Scientist: A methionine sits on a helix in the middle of this site, on UPF0102 protein Tph_c10340 from the Terrabacteria group. The target sequence is: MGSARSVGLRGEELALSFLSRLGYHLLEKNYRCRLGEIDLIMKDGQNLVFIEVKTRRSDSYGAPQEAVGPLKQAKIRKLARYYLMTKGIREQQVRFDVVAIRFGGGKYHIEHLKGVF

The binder is an antibody Fv, which starts as: VH: EVQLVQSGAEVKKPGASVKVSCKASGYRSADDPAHWVRQAPGQGLEWIGGIVPGWGYTIYRRKFQGRVTMTADTSTSTVYMELSSLRSEDTAVYYCARMDMFAAAYWGQGTLVTVSS VL: DVQVTQSPSSLSASVGDRVTITCRSSQSTDSHLDESVLSWYLHKPGKAPQLLIYEDTNRASGVPDRFSGSGSGTDFTLTISSLQPEDFATYYCMQLRGLLATFGQGTKVEIK

Predicted complex (target, then binder):
């Protein structure tokens, strides 16, 4: 748990576990192509959900959740379009979620932001 | 320096089949689609279908459904198109194309298929 | 199925002329990621097609800046600001939706 990479991997596993308990089904973890990476791709009912996992250390509980900036949003949308094309998926409802995880005080807090872009 | 090299010209009789190959060099993504497009004499470009080589997923134009089969050999970076039950109106130059993102950026030299009785 | 209509079917022009070609596609109702993207190609007899414009408006690498693409949604335009001798060719738009591709019927640009 000492490196930023280790915290990020733990965050992604926590997000996966959290969403799985909500009934989401995993399709891809750390999907990569030459355009970039998507942290999690899961199904929530009829929705194909592209999920950005944000992790940070914070001393401020209840602080506003982190937003995904416009550049990152555009990149994720382009990656999702590429994913659909290369998988031959058609007429598919999609959704973009953020799972924000804050570590502090020996605890973590998960905030799930559905459909935020 | 992506190059697509297609198999040579073919002369076929009505009712026969033809299989055209397209080998890519300098192009390494098995997930990027390939497309087959033809141009009959005096006609415009006509899309036949597409394939995602790594996954093997195909979509064919409805007009060709039942007569065309597209396959890929990812170990040789080669895609194939087989058109069966040939008719004289299938006489055309057949092109393969490979994607760069969302456009057909790379094209083979074309393969003339002549169907004559 | 998607239909893509180019206008005009042909035109006659002189070197130096400004040329405008339009492409109109039908749309299907979908999620925001099932939107089509449009590309433009140049095709000469005996040659492979050449990509000019991708993702509606972006010039492909090595394509001269006299070529420009504009438009969105269902209506798209290819403009050649000053026609050159090598630009006499047939031009095609192509709509891509997922793996499904649809060409316009083509616009032949001929020397006057």
């Amino acid at each position: 748990m000492g490196s930023a990479r280790s915290v990020g991997l733990r965050g992604e596993e926590l997000a996966l576990s959290f969403l799985s308990r909500l009934g989401y089904h995993l399709l891809e973890k750390n999907y990569r192509c030459r355009l970039g990476e998507i942290d999690l791709i899961m199904k929530d009912g009829q929705n194909l959900v592209f999920i950005e996992v944000k992790t940070r250390r914070s001393d401020s509980y209840g602080a506003p959740q982190e937003a995904v900036g416009p550049l990152k949003q555009a990149k994720i949308r382009k990656l999702a379009r590429y994913y659909l094309m290369t998988k031959g998926i058609r007429e598919q409802q999609v959704r973009f979620d953020v799972v924000a995880i804050r570590f502090g005080g020996g605890k973590y807090h998960i905030e799930h932001l559905k459909g935020v872009f | 320096e992506v190059q697509l090299v297609q198999s040579g010209a073919e002369v076929k009789k009505p009712g026969a089949s033809v299989k055209v190959s397209c080998k890519a060099s300098g192009y390494r993504s098995a997930d990027d689609p390939a497309h087959w497009v033809r141009q009959a004499p005096g006609q415009g470009l006509e899309w036949i279908g597409g394939i995602v080589p790594g996954w093997g997923y195909t979509i064919y134009r409805r007009k060709f459904q039942g007569r065309v089969t597209m396959t890929a050999d990812t170990s040789t970076s080669t895609v194939y198109m087989e058109l069966s039950s040939l008719r004289s109106e299938d006489t055309a130059v057949y092109y393969c194309a490979r994607m760069d993102m969302f456009a057909a950026a790379y094209w083979g030299q074309g393969t003339l298929v002549t169907v004559s009785s | 199925d998607v239909q893509v209509t180019q206008s005009p079917s042909s035109l006659s022009a002189s070197v130096g002329d400004r040329v405008t070609i339009t492409c109109r596609s039908s749309q299907s109702t979908d999620s925001h990621l099932d939107e089509s993207v449009l590309s433009w190609y140049l095709h000469k007899p005996g040659k492979a097609p050449q990509l000019l414009i991708y993702e509606d408006t972006n010039r492909a690498s090595g394509v001269p800046d006299r070529f420009s693409g504009s438009g969105s949604g269902t209506d798209f335009t290819l403009t050649i600001s000053s026609l050159q001798p090598e630009d006499f060719a047939t031009y095609y738009c192509m709509q891509l939706r997922g793996l499904l591709a649809t060409f316009g019927q083509g616009t032949k640009v001929e020397i006057k």

H: and L: mark its heavy and light chains, each numbered sequentially, and target residues have no prefix. How do the two proteins meet?

Colleague: The structures are modeled, so every effect on binding is a prediction rather than a measurement. That methionine, M85, lies against H:P33 and H:F102, whose ring also meets K78, R81 and Y82. H:D32 and H:D100 form salt bridges with R34, as L:E55 does with K78. CDR-H2 runs along T86, K87 and G88, while L:L33 covers a hydrophobic patch of A80, L84, V94 and F96.

Scientist: What does H:F102->M + L:L33->W do?

Colleague: Predicted binding is reduced. CDR-H3 gives up its ring against the helix, and CDR-L1 puts a much bulkier residue where leucine met the patch. Either could hurt, but the variant cannot be placed reliably.

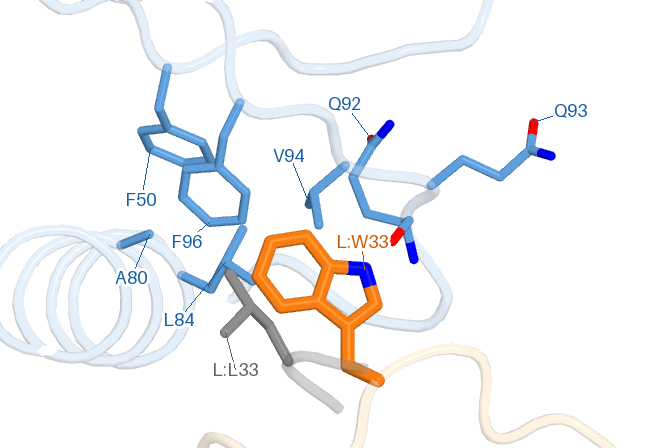
L:L33->W is laid onto the earlier pose near L84, V94 and F96, with the old side chain gray, the new one orange and target residues blue. These views use one predicted model apiece and draw its polar contacts as dashes; only those that persist from model to model count as bonds in the text.

Scientist: And H:D32->Q + L:H32->W?

Colleague: It is predicted to bind more weakly than the start. H:D32 in CDR-H1 pairs with R34 and hydrogen-bonds to Y82, whereas L:H32 only grazes R81 and V94. Losing the charge is a plausible cause, though the new arrangement is uncertain.

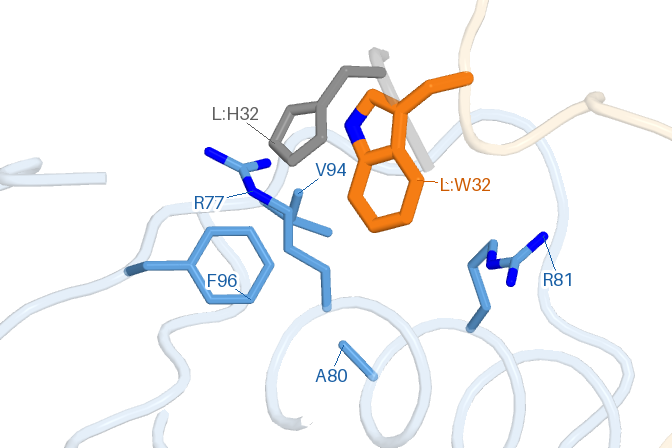
L:H32->W is shown near R81, V94 and F96.

Scientist: What about L:H32->L + L:D34->Y, both in CDR-L1?

Colleague: Predicted binding is essentially unchanged. The leucine finds no lasting partner. The tyrosine, replacing an aspartate that brushes E91, rests on L84 and R90 and hydrogen-bonds to the I89 backbone. Why that brings no gain is unclear.

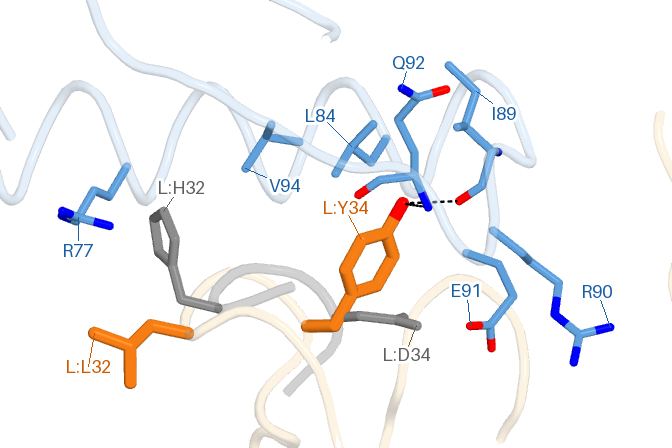
L:H32->L + L:D34->Y appear with L84, I89 and R90.

Scientist: How does H:M99->K + L:G98->I fare?

Colleague: Predicted binding is greatly reduced. The original residues only skim R34 and M85, respectively. Lysine might repel R34, or isoleucine might strain CDR-L3, but there is no dependable model of the complex to decide.

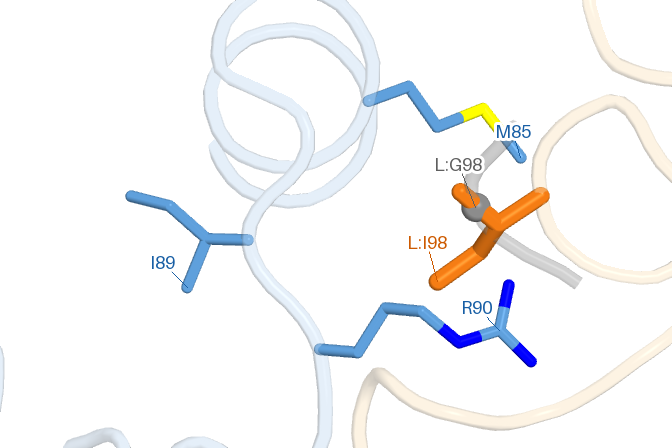
L:G98->I is drawn with M85, I89 and R90.

Scientist: And H:M101->G + L:G98->H?

Colleague: Predicted binding is improved, making this the best design so far. Glycine in CDR-H3 gives up most of the methionine's contact with L35. The histidine reaches M85, G88 and R90 and hydrogen-bonds to the L84 and I89 backbones. A polar ring probably suits the exposed backbone where the helix ends, though neither mutation is tested alone.

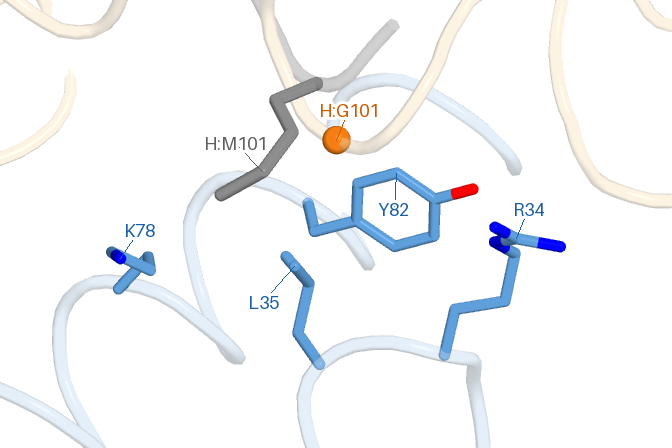
H:M101->G is shown beside R34, L35 and Y82.

Scientist: On that design, what does H:R28->I + H:W55->N + L:E35->F do?

Colleague: This variant is predicted to bind more tightly, and all three mutations carry forward. H:N55 hydrogen-bonds to the T86 backbone, where tryptophan leaned on K87. L:F35 lies against R81 in place of a salt bridge. H:I28 just brushes R34, but removing an unengaged arginine nearby may ease repulsion. Their contributions can't be separated.

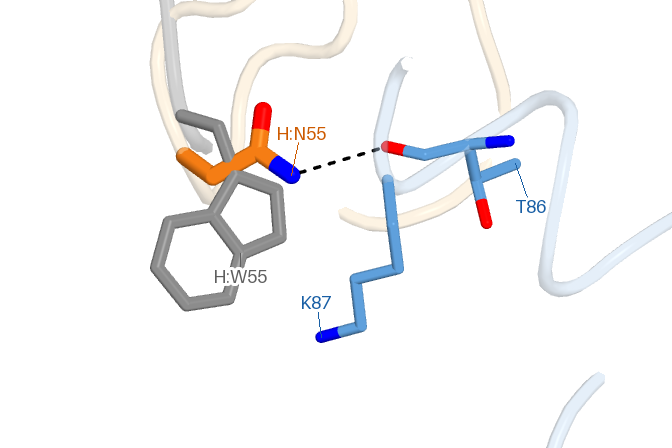
H:W55->N appears with T86 and K87.

Scientist: What about H:V52->M + H:D100->Q?

Colleague: Predicted binding is sharply reduced. H:M52 still meets T86, although H:P33 loses its contact there. H:Q100 hardly reaches R34, with which the aspartate formed a salt bridge. The missing charge is a likely cause, perhaps alongside crowding at T86.

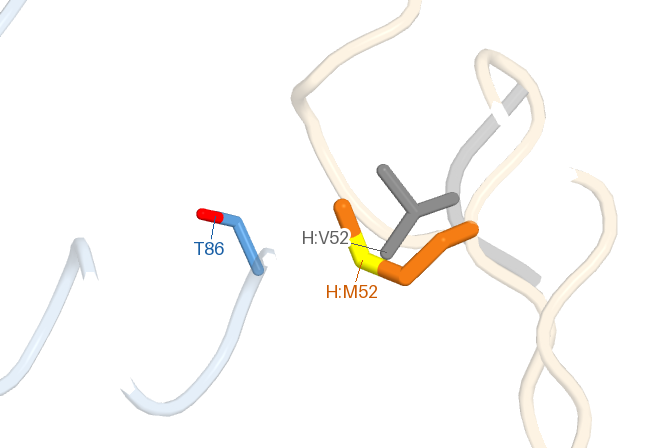
H:V52->M is drawn next to T86.

Scientist: And H:F102->L + L:L96->V?

Colleague: Weaker binding is predicted. H:L102 keeps K78, Y82 and M85 but loses L35 and R81, suggesting that leucine cannot span what the ring does. Either residue at L:96 only grazes M85. Other contacts shift too, with H:P33 leaving T86.

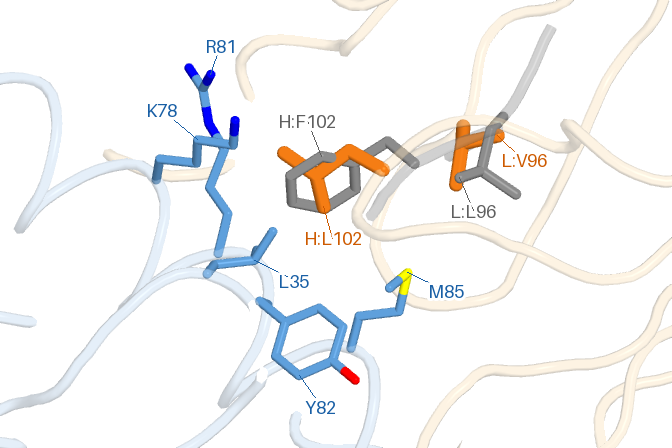
H:F102->L + L:L96->V are shown with L35, R81, Y82 and M85.

Scientist: What happens with H:N55->I + L:E55->K?

Colleague: It is predicted to bind far more weakly. No reliable placement emerges, but isoleucine's side chain cannot hydrogen-bond to the T86 backbone, and lysine in CDR-L2 would turn the salt bridge with K78 into a meeting of like charges.

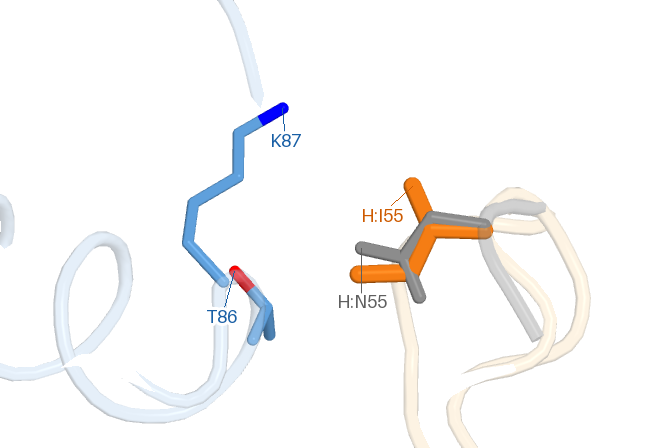
H:N55->I is laid onto the earlier pose beside T86 and K87.

Scientist: And H:M99->W + L:F35->Q?

Colleague: Predicted binding is much reduced. Tryptophan reaches M85 from a previously unengaged CDR-H3 position, but L:L99 loses M85 and H:P33 loses T86. The glutamine also drops the contact with R81. Either that loss or displacement by the large ring could be responsible.

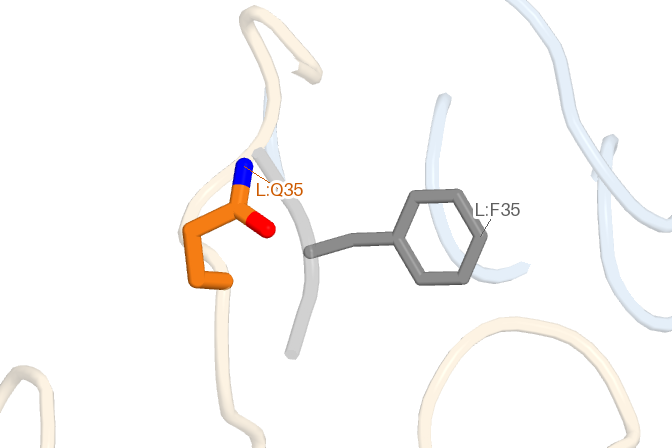
L:F35->Q is shown with the old binder laid onto the new pose.

Scientist: How does L:H32->L + L:L33->M fare?

Colleague: Tighter binding is predicted, and this becomes the best design so far. L:L32 settles on L84, V94 and F96, whereas histidine only skimmed Q92 and Q93. Position L:33 keeps L84 but shifts from the patch to the loop from I89 to Q92. L:D30 gains a salt bridge with R81, and H:Y27 a backbone hydrogen bond to R34. The same leucine found no partner earlier, so its fit seems to depend on its surroundings.

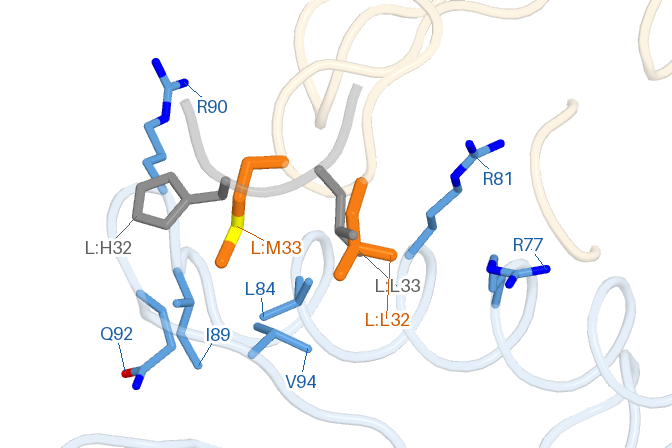
L:H32->L + L:L33->M appear with L84, I89, R90 and V94.

Scientist: From there, what about H:F102->Y + L:L96->K + L:H98->L?

Colleague: Predicted binding is greatly reduced. The mutations add a hydroxyl to a closely surrounded ring, put a charge near M85, and remove the histidine lying on M85 and R90. Without a trustworthy pose, any could be to blame.

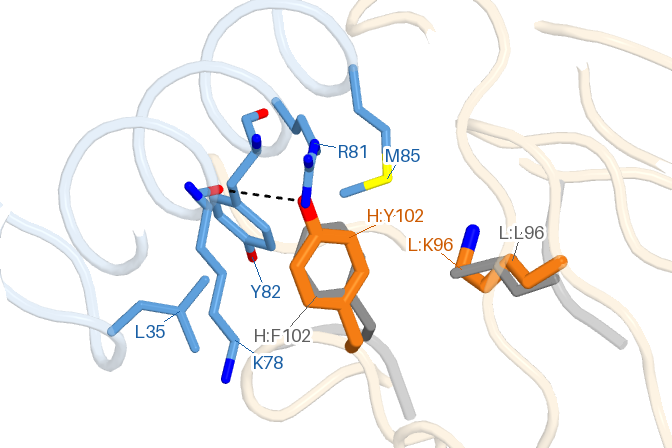
H:F102->Y + L:L96->K are drawn with K78, R81, Y82 and M85.

Scientist: And H:G101->L + L:F35->E?

Colleague: Predicted binding stays about level, so neither is kept. Leucine adds packing against R34, L35 and Y82, so there is room for more than glycine. Glutamate regains its salt bridge with R81 while L:D30 loses its own. Gains and losses may cancel.

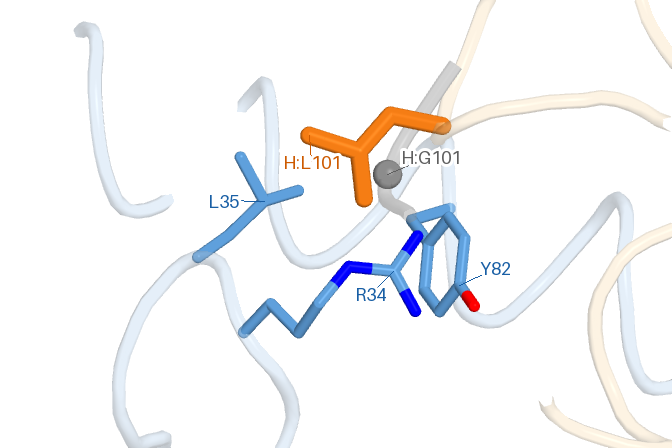
H:G101->L is shown with R34, L35 and Y82.

Scientist: What does H:S29->D + H:D31->Y do?

Colleague: It leaves predicted binding about the same. Both CDR-H1 positions stay peripheral, with aspartate just reaching the target's R32 and tyrosine brushing Y82, T86 and K87, which may be why they matter little.

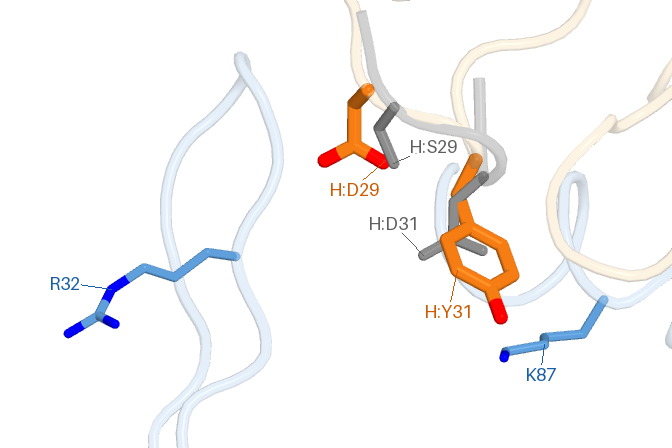
H:S29->D + H:D31->Y appear near R32 and K87.

Scientist: And H:Y106->T + L:L32->W?

Colleague: No real change in binding is predicted. Threonine in CDR-H3 loses a faint touch on R34. Tryptophan covers the patch and extends to R77, A80 and R81, perhaps offset by the loss of the L:D30 salt bridge and the H:Y27 hydrogen bond.

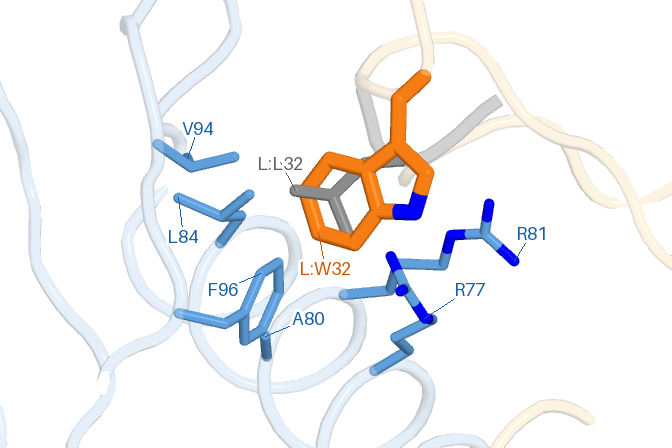
L:L32->W is drawn with R77, A80, R81, L84, V94 and F96.

Scientist: How about H:V52->N + L:M33->Y?

Colleague: Predicted binding is reduced. H:N52 trades packing on T86 for a hydrogen bond to its backbone, while H:N55 loses its own. Tyrosine bonds to the Q92 and V94 backbones but abandons L84 and I89 through E91. The new bonds apparently don't repay the lost packing.

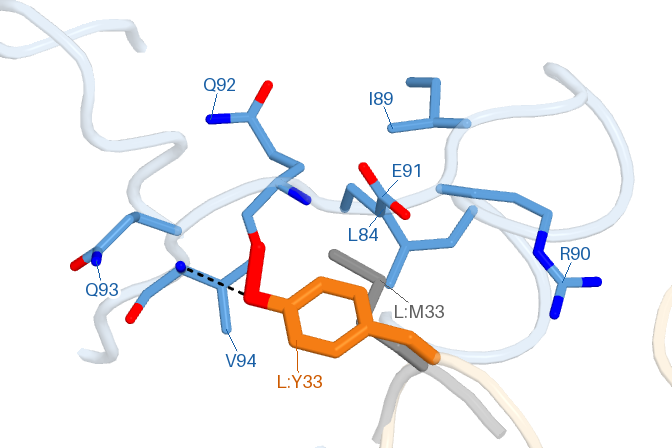
L:M33->Y is shown with L84, I89, Q92 and V94.

Scientist: And H:Y27->Q + L:D30->W?

Colleague: Predicted binding is effectively unchanged. Neither new residue holds on to the target, so the H:Y27 hydrogen bond to R34 and the L:D30 salt bridge with R81 look dispensable.

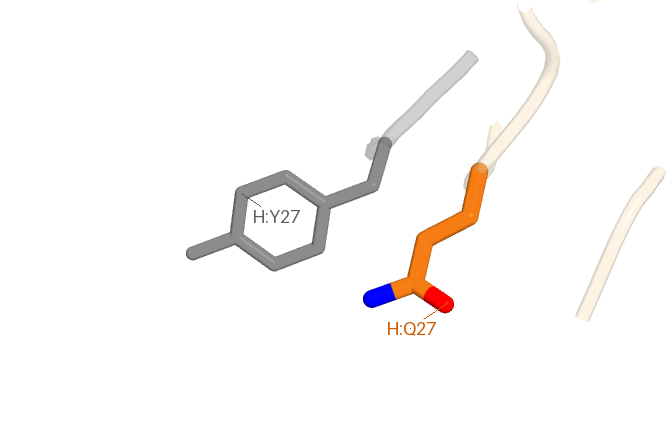
H:Y27->Q is shown with no target residue close enough to draw.

Scientist: Which design is best overall?

Colleague: It carries H:R28->I + H:W55->N + H:M101->G + L:H32->L + L:L33->M + L:E35->F + L:G98->H. It is predicted to bind far more tightly than the start, with moderate confidence in the modeled interface. Its sequence is: VH: EVQLVQSGAEVKKPGASVKVSCKASGYISADDPAHWVRQAPGQGLEWIGGIVPGNGYTIYRRKFQGRVTMTADTSTSTVYMELSSLRSEDTAVYYCARMDGFAAAYWGQGTLVTVSS VL: DVQVTQSPSSLSASVGDRVTITCRSSQSTDSLMDFSVLSWYLHKPGKAPQLLIYEDTNRASGVPDRFSGSGSGTDFTLTISSLQPEDFATYYCMQLRHLLATFGQGTKVEIK

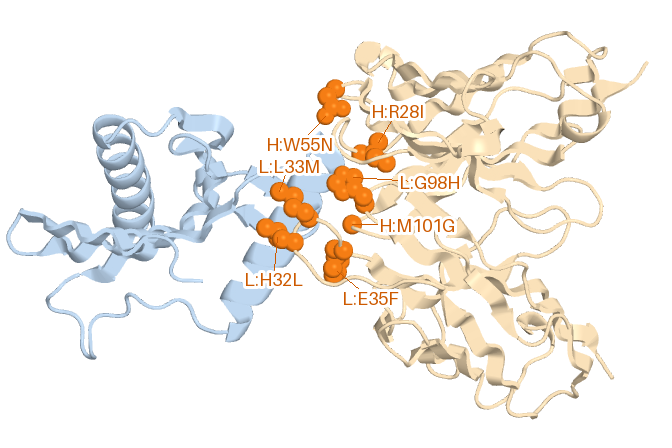
The whole complex shows the target in pale blue, the binder in pale orange and side chains that differ from the start as orange spheres.

Scientist: So what does this target want from a binder?

Colleague: The mutations come in groups, so preferences at single positions are inferences. The predictions favor phenylalanine at H:102, spanning L35 and the helix face from K78 to M85, and histidine at L:98 against M85 and R90. They favor a hydrophobic residue at L:32, leucine or tryptophan, on L84, V94 and F96, with flexible methionine at L:33 along the adjoining loop.

Around T86 they favor compact valine at H:52 and hydrogen-bonding asparagine at H:55. They also favor keeping acids at H:32 and H:100 near R34 and at L:55 opposite K78, with either phenylalanine or glutamate at L:35 to engage R81. They argue against neutralizing or reversing those acids, replacing the H:102 phenylalanine, putting large aromatics at L:33, and placing lysine or tryptophan at H:99.